# Designing a helical minibinder against a DUF3343 domain-containing protein

The site on this DUF3343 domain-containing protein poses a problem of mixed chemistry. One helix exposes phenylalanine, isoleucine and methionine among charged and polar neighbours, so a binder must cover greasy side chains without stranding polar groups away from water. All structures and outcomes here are computed, and none is measured.

Target sequence: MQRYCFTFRSITSAMQAQTLLKQAGIPAALMRTPSELRTHGCGYCLSVGEKSYFASESILMQGEKRYQKSYQRTEHGSWQEVEA

Starting 94-residue minibinder: SEVERIRKKVKALEELVAGATEENLEEVLEKALDMAREVMRDFRRLKAKLKREGASSEEKRALKRLQKYIYRISMRVLRIEFRVERLEERRRRQ

In silico complex, binder last:
Amino acid sequence: MQRYCFTFRSITSAMQAQTLLKQAGIPAALMRTPSELRTHGCGYCLSVGEKSYFASESILMQGEKRYQKSYQRTEHGSWQEVEA
Amino acid sequence: SEVERIRKKVKALEELVAGATEENLEEVLEKALDMAREVMRDFRRLKAKLKREGASSEEKRALKRLQKYIYRISMRVLRIEFRVERLEERRRRQ
């Protein structure tokens, strides 16, 4: 079950991030950012499972700007920004 | 310092993970993920604070070292996650 997503401004950045996660063994689904989460040009996202979030965040944070924001899916099916 | 405070939490997480056995693997993973959420929250807040206030060269180096430590421990937690997943798969196939 995919409980988190990371947003990106470009598909290239999202694909690069997906490759990094795949190299660590973390499956991540590349998709269009849900409409309620779209902001200034962040049209792509990678979704990951709850157990993989910590490692995913750590991997993607190693660059200056691997992703724009991350979100957690609530029990009601909506998305809440992970506190920064 | 805030870096030192967070580093102590990462060290506690490292010690928890180091105590993993086949018998307690699932319990260790659950606790590790709870601790990891706290570590990452603190780390994000520190990065945001230093971005707003500006960071000295020393602070930047300390932040980078802390990030590398967090990354190393996150990979150990991930390996435990994979071990738990394989145990669950074996149980379903029996």

The binder meets the site mainly through its second and third helices. Each variant makes one or more swaps in the parent sequence, the best design so far, and is compared with it.

## 1. M40I and R45K

In binder helix 2, Met40 lies against target Phe54, Glu57 and Met61, while Arg45 forms a salt bridge with target Glu83. Together, the swaps appear highly detrimental to predicted binding. No reliable pose emerges, so contacts cannot explain the loss, and the parent sequence stands.

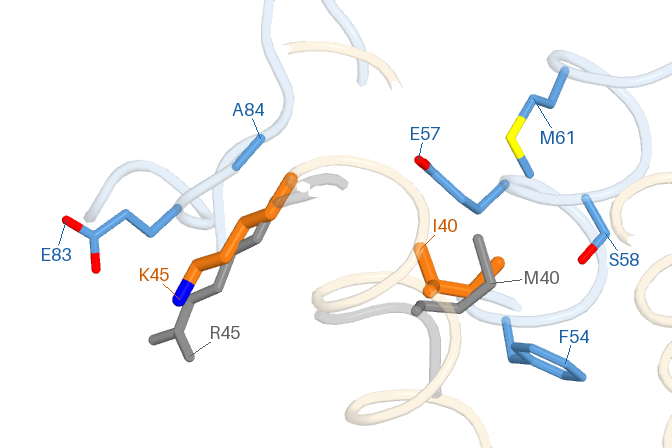
M40I and R45K near target Phe54, Met61 and Glu83, with old side chains gray, new ones orange and target residues blue. Here and below, any dashes link polar atoms that lie close in one sampled model; the text counts only contacts that most of the models share.

## 2. S74A

Ser74, in binder helix 3, rests on target Phe54. For S74A, the model expects binding to rise sharply. Alanine keeps that contact, and probably gains by favoring the helix and sparing a hydroxyl from burial beside the ring. The swap is carried forward.

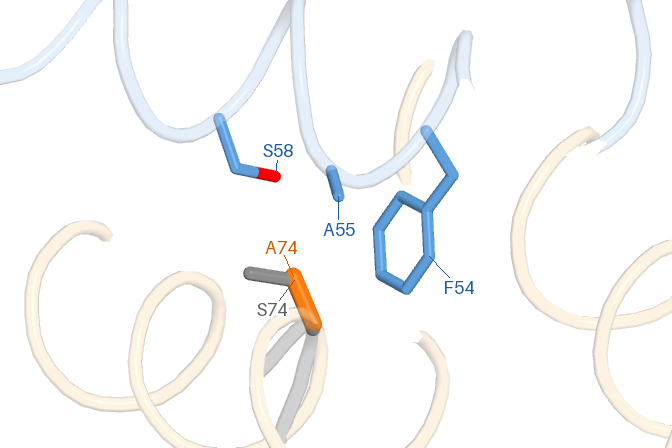
S74A beside target Phe54, Ala55 and Ser58.

## 3. L33W and Y71S

Binder Leu33 touches target Lys51, and binder Tyr71 spans target Ser58, Ile59 and Gln62. Introduced together, these swaps severely compromise predicted affinity and are discarded. Tryptophan adds contact with target Glu50, but serine reaches only Gln62, with a hydrogen bond. Losing the ring's broad cover may be the larger cost.

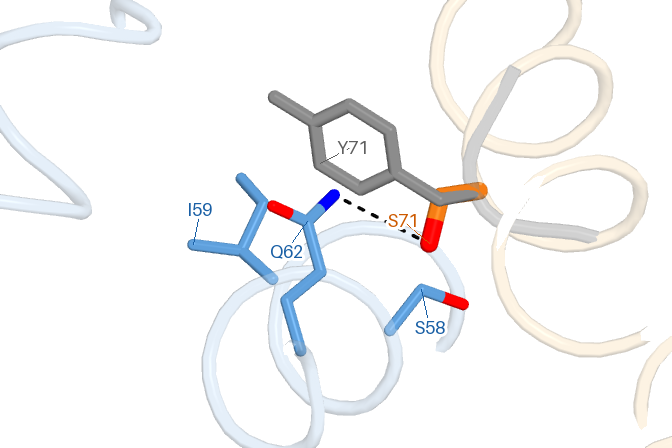
Y71S beside target Ser58, Ile59 and Gln62.

## 4. L25A, A36G and K68R

Binder Ala36 sits against target Phe54, binder Lys68 grazes target Gln62, and binder Leu25 makes no lasting contact. The set appears beneficial to predicted binding and joins the parent sequence. Glycine only brushes Phe54, while binder Met40 regains target Met61, a contact lost with S74A. Subtle repacking is possible, but no single swap can be credited.

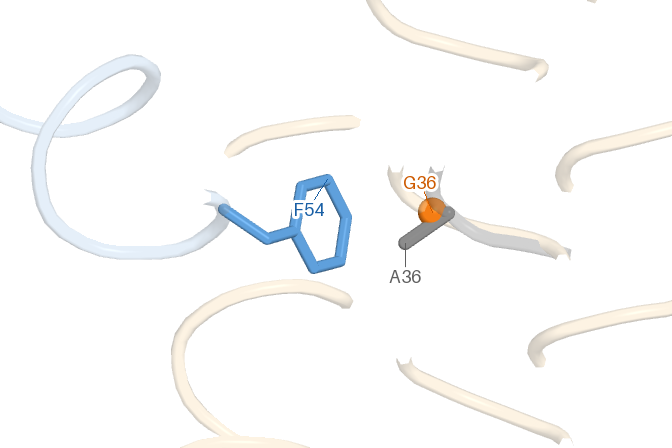
A36G beside target Phe54.

## 5. E81M, F82G and E88Q

In helix 3, Glu81 touches target Lys51 and hydrogen-bonds to target Ser52, Phe82 covers target Gly25, and Glu88 skims Lys51. For these swaps, the model expects binding to hold, and the parent sequence stays. Of these contacts, only position 81 against Lys51 survives, so the others are either dispensable or offset by methionine's nonpolar packing.

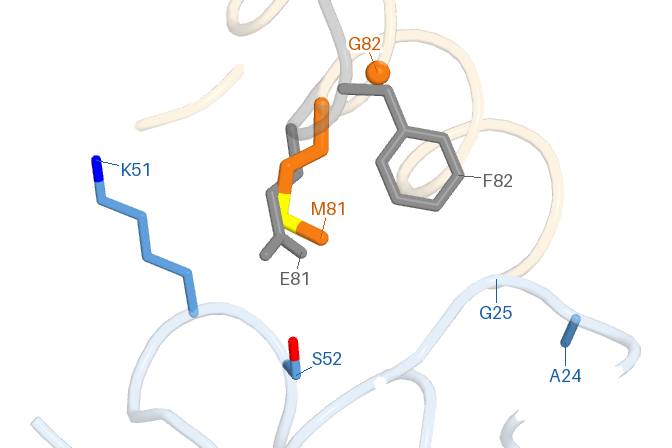
E81M and F82G near target Gly25, Lys51 and Ser52.

## 6. L78S

Binder Leu78 nestles against target Ile26 and Ala55. L78S gives a predicted affinity that is badly compromised, and it is dropped. Serine scarcely reaches Ala55, and binder Tyr71 loses target Ser58. A short polar side chain probably leaves this hydrophobic patch uncovered.

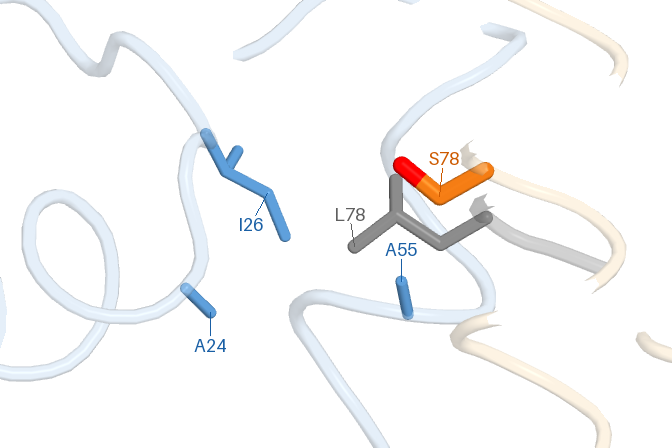
L78S beside target Ala24, Ile26 and Ala55.

## 7. Y71W and L78I

Binder Tyr71 covers target Ser58, Ile59 and Gln62, two turns from where binder Leu78 meets target Ile26 and Ala55. The pair appears strongly detrimental to modelled binding and is set aside. Isoleucine keeps both partners, but tryptophan loses Ser58, and binder Val77 leaves target Phe54. The larger ring may disturb how helix 3 sits.

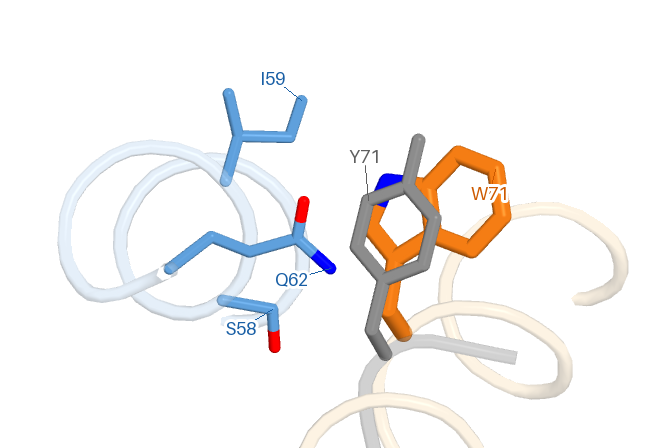
Y71W beside target Ser58, Ile59 and Gln62.

## 8. Y71F, V77A and L78R

Along helix 3, Tyr71 lies over target Ile59, Val77 over target Phe54, and Leu78 over target Ile26 and Ala55. For this variant, the model expects binding to fall, so it is not kept. Phenylalanine preserves tyrosine's contacts, alanine hardly reaches Phe54, and arginine trades Ala55 for a hydrogen bond to the target Gly25 backbone. Thinner hydrophobic packing is a plausible cause.

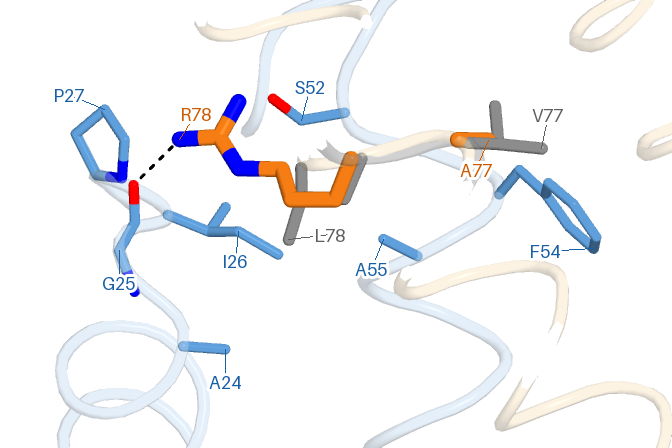
L78R and V77A near target Gly25, Ile26, Phe54 and Ala55.

## 9. A32G and E81L

Binder Ala32 has no stable target partner, whereas binder Glu81 touches target Lys51 and hydrogen-bonds to target Ser52. Together the swaps give an improved predicted affinity, and both are retained. Gly32 stays out of contact, while leucine lies against Lys51 and Ser52. Leucine is probably cheaper to bury than a carboxylate, though its effect is not isolated.

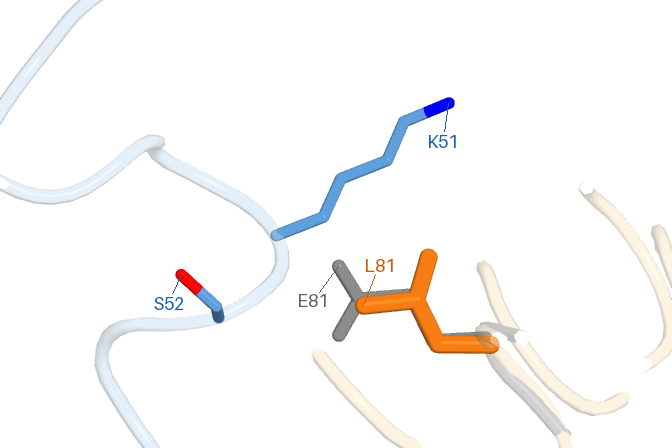
E81L beside target Lys51 and Ser52.

## 10. F82M

Binder Phe82 leans on Gly25 in a target loop. F82M appears inconsequential for predicted binding and is not adopted. Methionine makes the same contact, suggesting that this edge needs no aromatic ring.

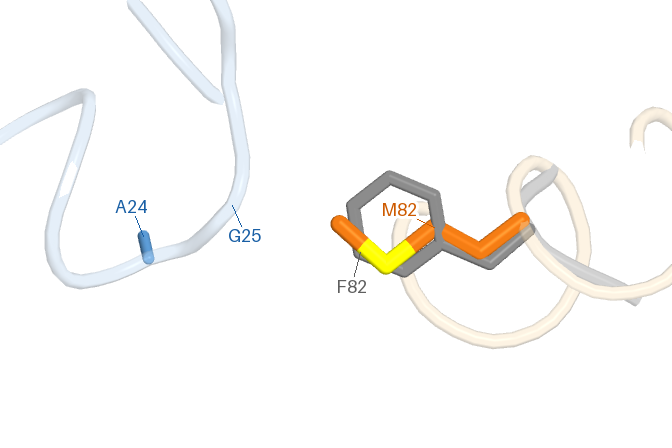
F82M beside target Ala24 and Gly25.

## 11. R37M, K64R and A74L

Binder Arg37 and Lys64 only graze the target, while binder Ala74 sits on target Phe54. For these swaps, the model expects binding to fall steeply, and they are rejected. Leucine moves to target Ala55, and although binder Met37 reaches Phe54, binder Leu13, Ile70 and Val77 all lose it. Bulk at position 74 probably pries open the cluster around that ring.

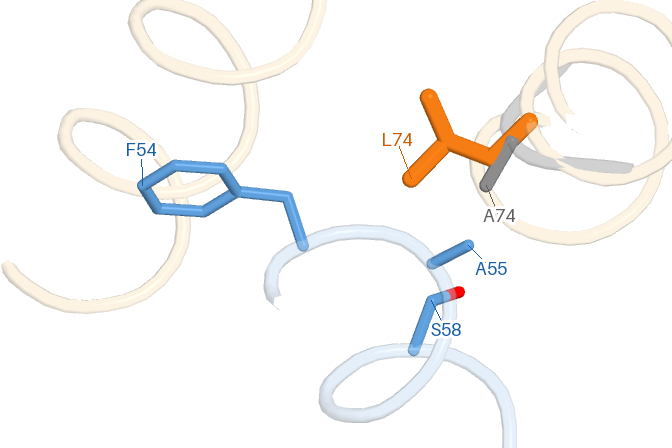
A74L beside target Phe54, Ala55 and Ser58.

## 12. M40Q, F43R and R68H

Binder Met40 and Phe43 share target Met61, and binder Arg68 brushes target Gln62. With these swaps, predicted affinity is conserved, and the parent sequence remains. Glutamine hydrogen-bonds to target Ser58, arginine pairs with target Glu57, and histidine hydrogen-bonds to Gln62. The new polar links may repay the lost packing on Met61.

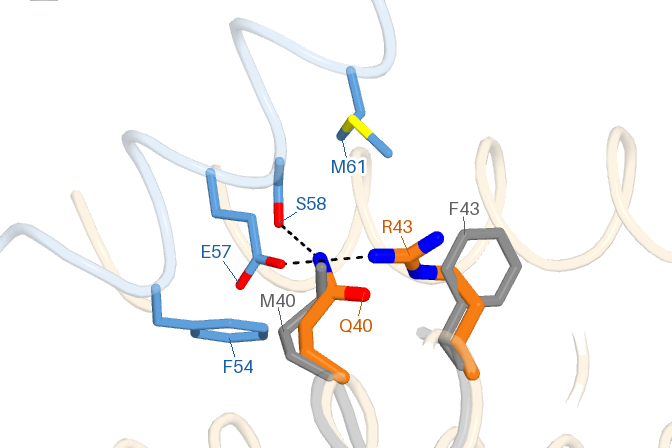
M40Q and F43R near target Phe54, Glu57, Ser58 and Met61.

## 13. K47R and L78I

Binder Lys47 just reaches target Met61, and binder Leu78 covers target Ile26 and Ala55. The pair appears inconsequential for predicted binding and is left out. Arginine settles on Met61, while isoleucine keeps leucine's partners and adds target Ser52. This tolerance points to tryptophan as the problem in variant 7, although the backgrounds differ.

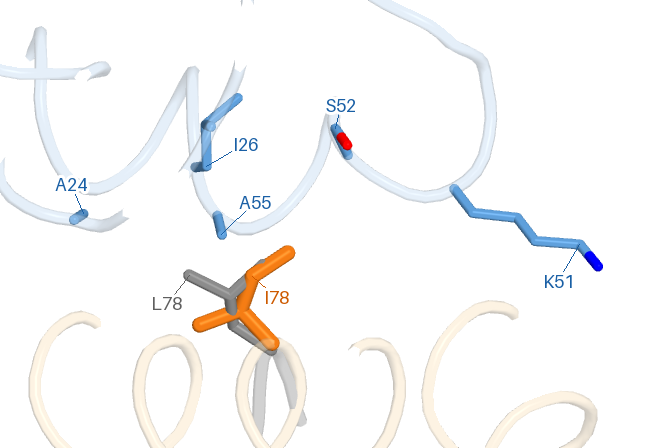
L78I beside target Ile26, Ser52 and Ala55.

## 14. L33M and R44K

Binder Leu33 meets target Lys51, while binder Arg44 pairs with target Glu57 and hydrogen-bonds to the target Glu83 backbone. Here the model expects binding to hold, and neither swap is kept. Methionine still meets Lys51, and lysine retains the salt bridge without the backbone bond. Positive charge may therefore suffice at position 44.

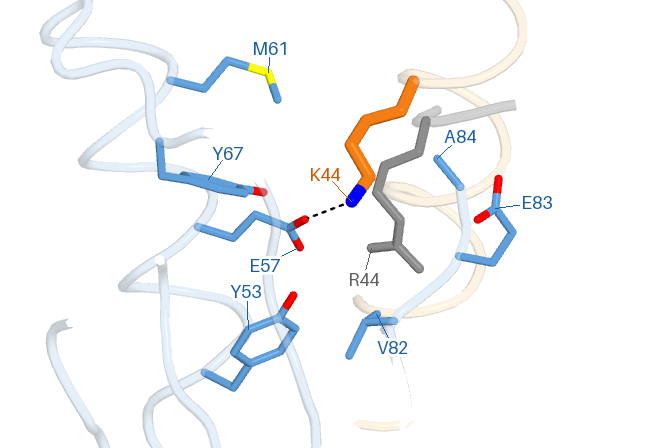
R44K near target Glu57, Met61, Glu83 and Ala84.

## 15. G36A and L81Y

Binder Gly36 lightly contacts target Phe54, and binder Leu81 rests on target Lys51 and Ser52. These swaps give a computed affinity that is conserved, leaving the parent sequence in place. Alanine restores packing on Phe54, while tyrosine keeps only Lys51. Either both positions are tolerant or the effects cancel.

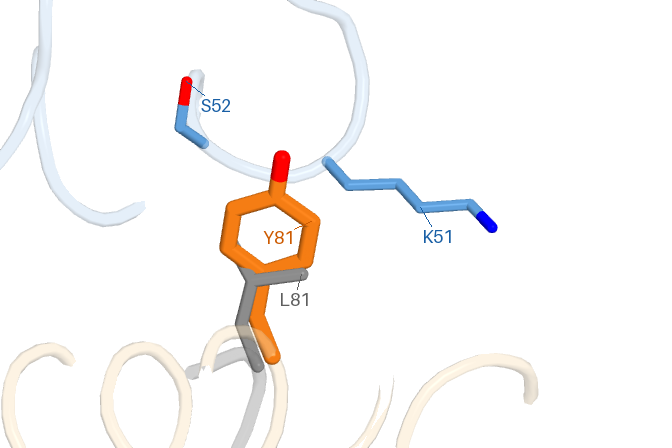
L81Y beside target Lys51 and Ser52.

## 16. M75D and L78R

Binder Met75 and Leu78 jointly cover target Ile26, Ala55 and Ile59. The swaps appear detrimental to predicted binding and are dropped. Aspartate loses steady contact, while arginine keeps leucine's partners and hydrogen-bonds to the target Ala24 backbone. Charged groups probably suit this nonpolar stretch poorly.

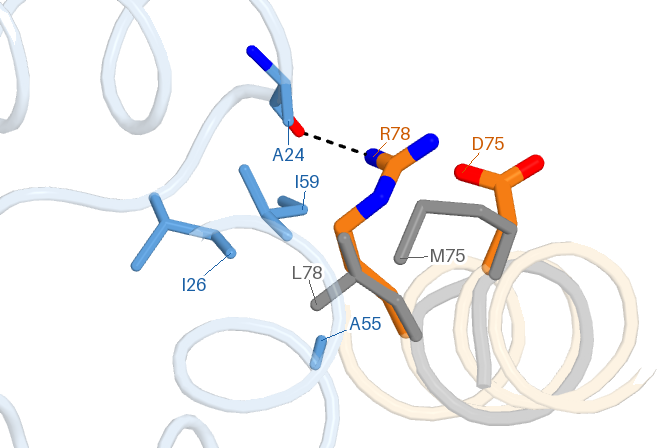
L78R and M75D near target Ala24, Ile26, Ala55 and Ile59.

## 17. L13A and R68K

Leu13 reaches from binder helix 1 to target Phe54, and binder Arg68 skims target Gln62. For this pair, the model expects binding to hold, so the parent sequence is unchanged. Alanine loses Phe54, as does binder Val77, but binder Ile73 now meets the ring and may compensate.

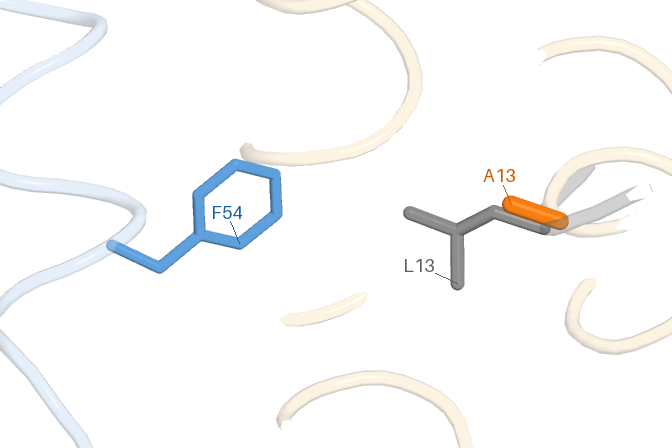
L13A beside target Phe54.

## What this target wants

The best design is variant 9, which carries L25A, A32G, A36G, K68R, S74A and E81L and is predicted to bind far better than the start.

Final sequence: SEVERIRKKVKALEELVAGATEENAEEVLEKGLDMGREVMRDFRRLKAKLKREGASSEEKRALKRLQRYIYRIAMRVLRILFRVERLEERRRRQ

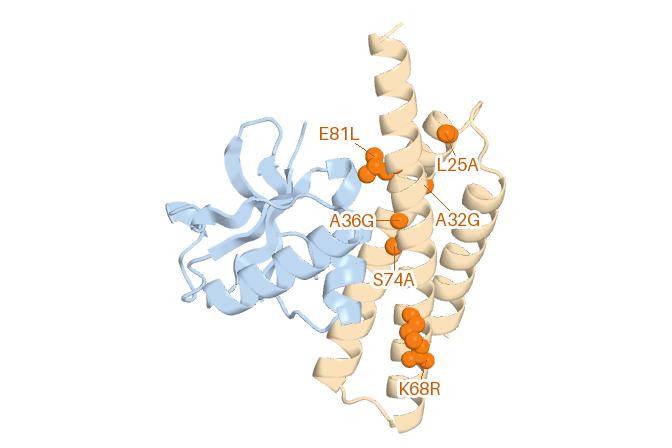
The final complex, with the target pale blue, the binder pale orange and side chains that differ from the start as orange spheres.

The predictions favor a close, largely nonpolar enclosure for target Phe54, built from binder positions 40, 70, 74 and 77. Alanine at 74 is the one gain traced to a single swap. Further support comes from tyrosine at 71 over target Ile59, leucine or isoleucine at 78 over target Ile26 and Ala55, and probably methionine at 75 and leucine at 81.

The rim appears more forgiving. Either arginine or lysine at binder position 44 can pair with target Glu57, position 82 needs no ring, and positions 40 and 43 accept polar residues that find partners. The clearest thing to avoid is serine at 78. Variants with several swaps also argue against bulk at 74, serine or tryptophan at 71, charge at 75 or 78, and M40I combined with R45K.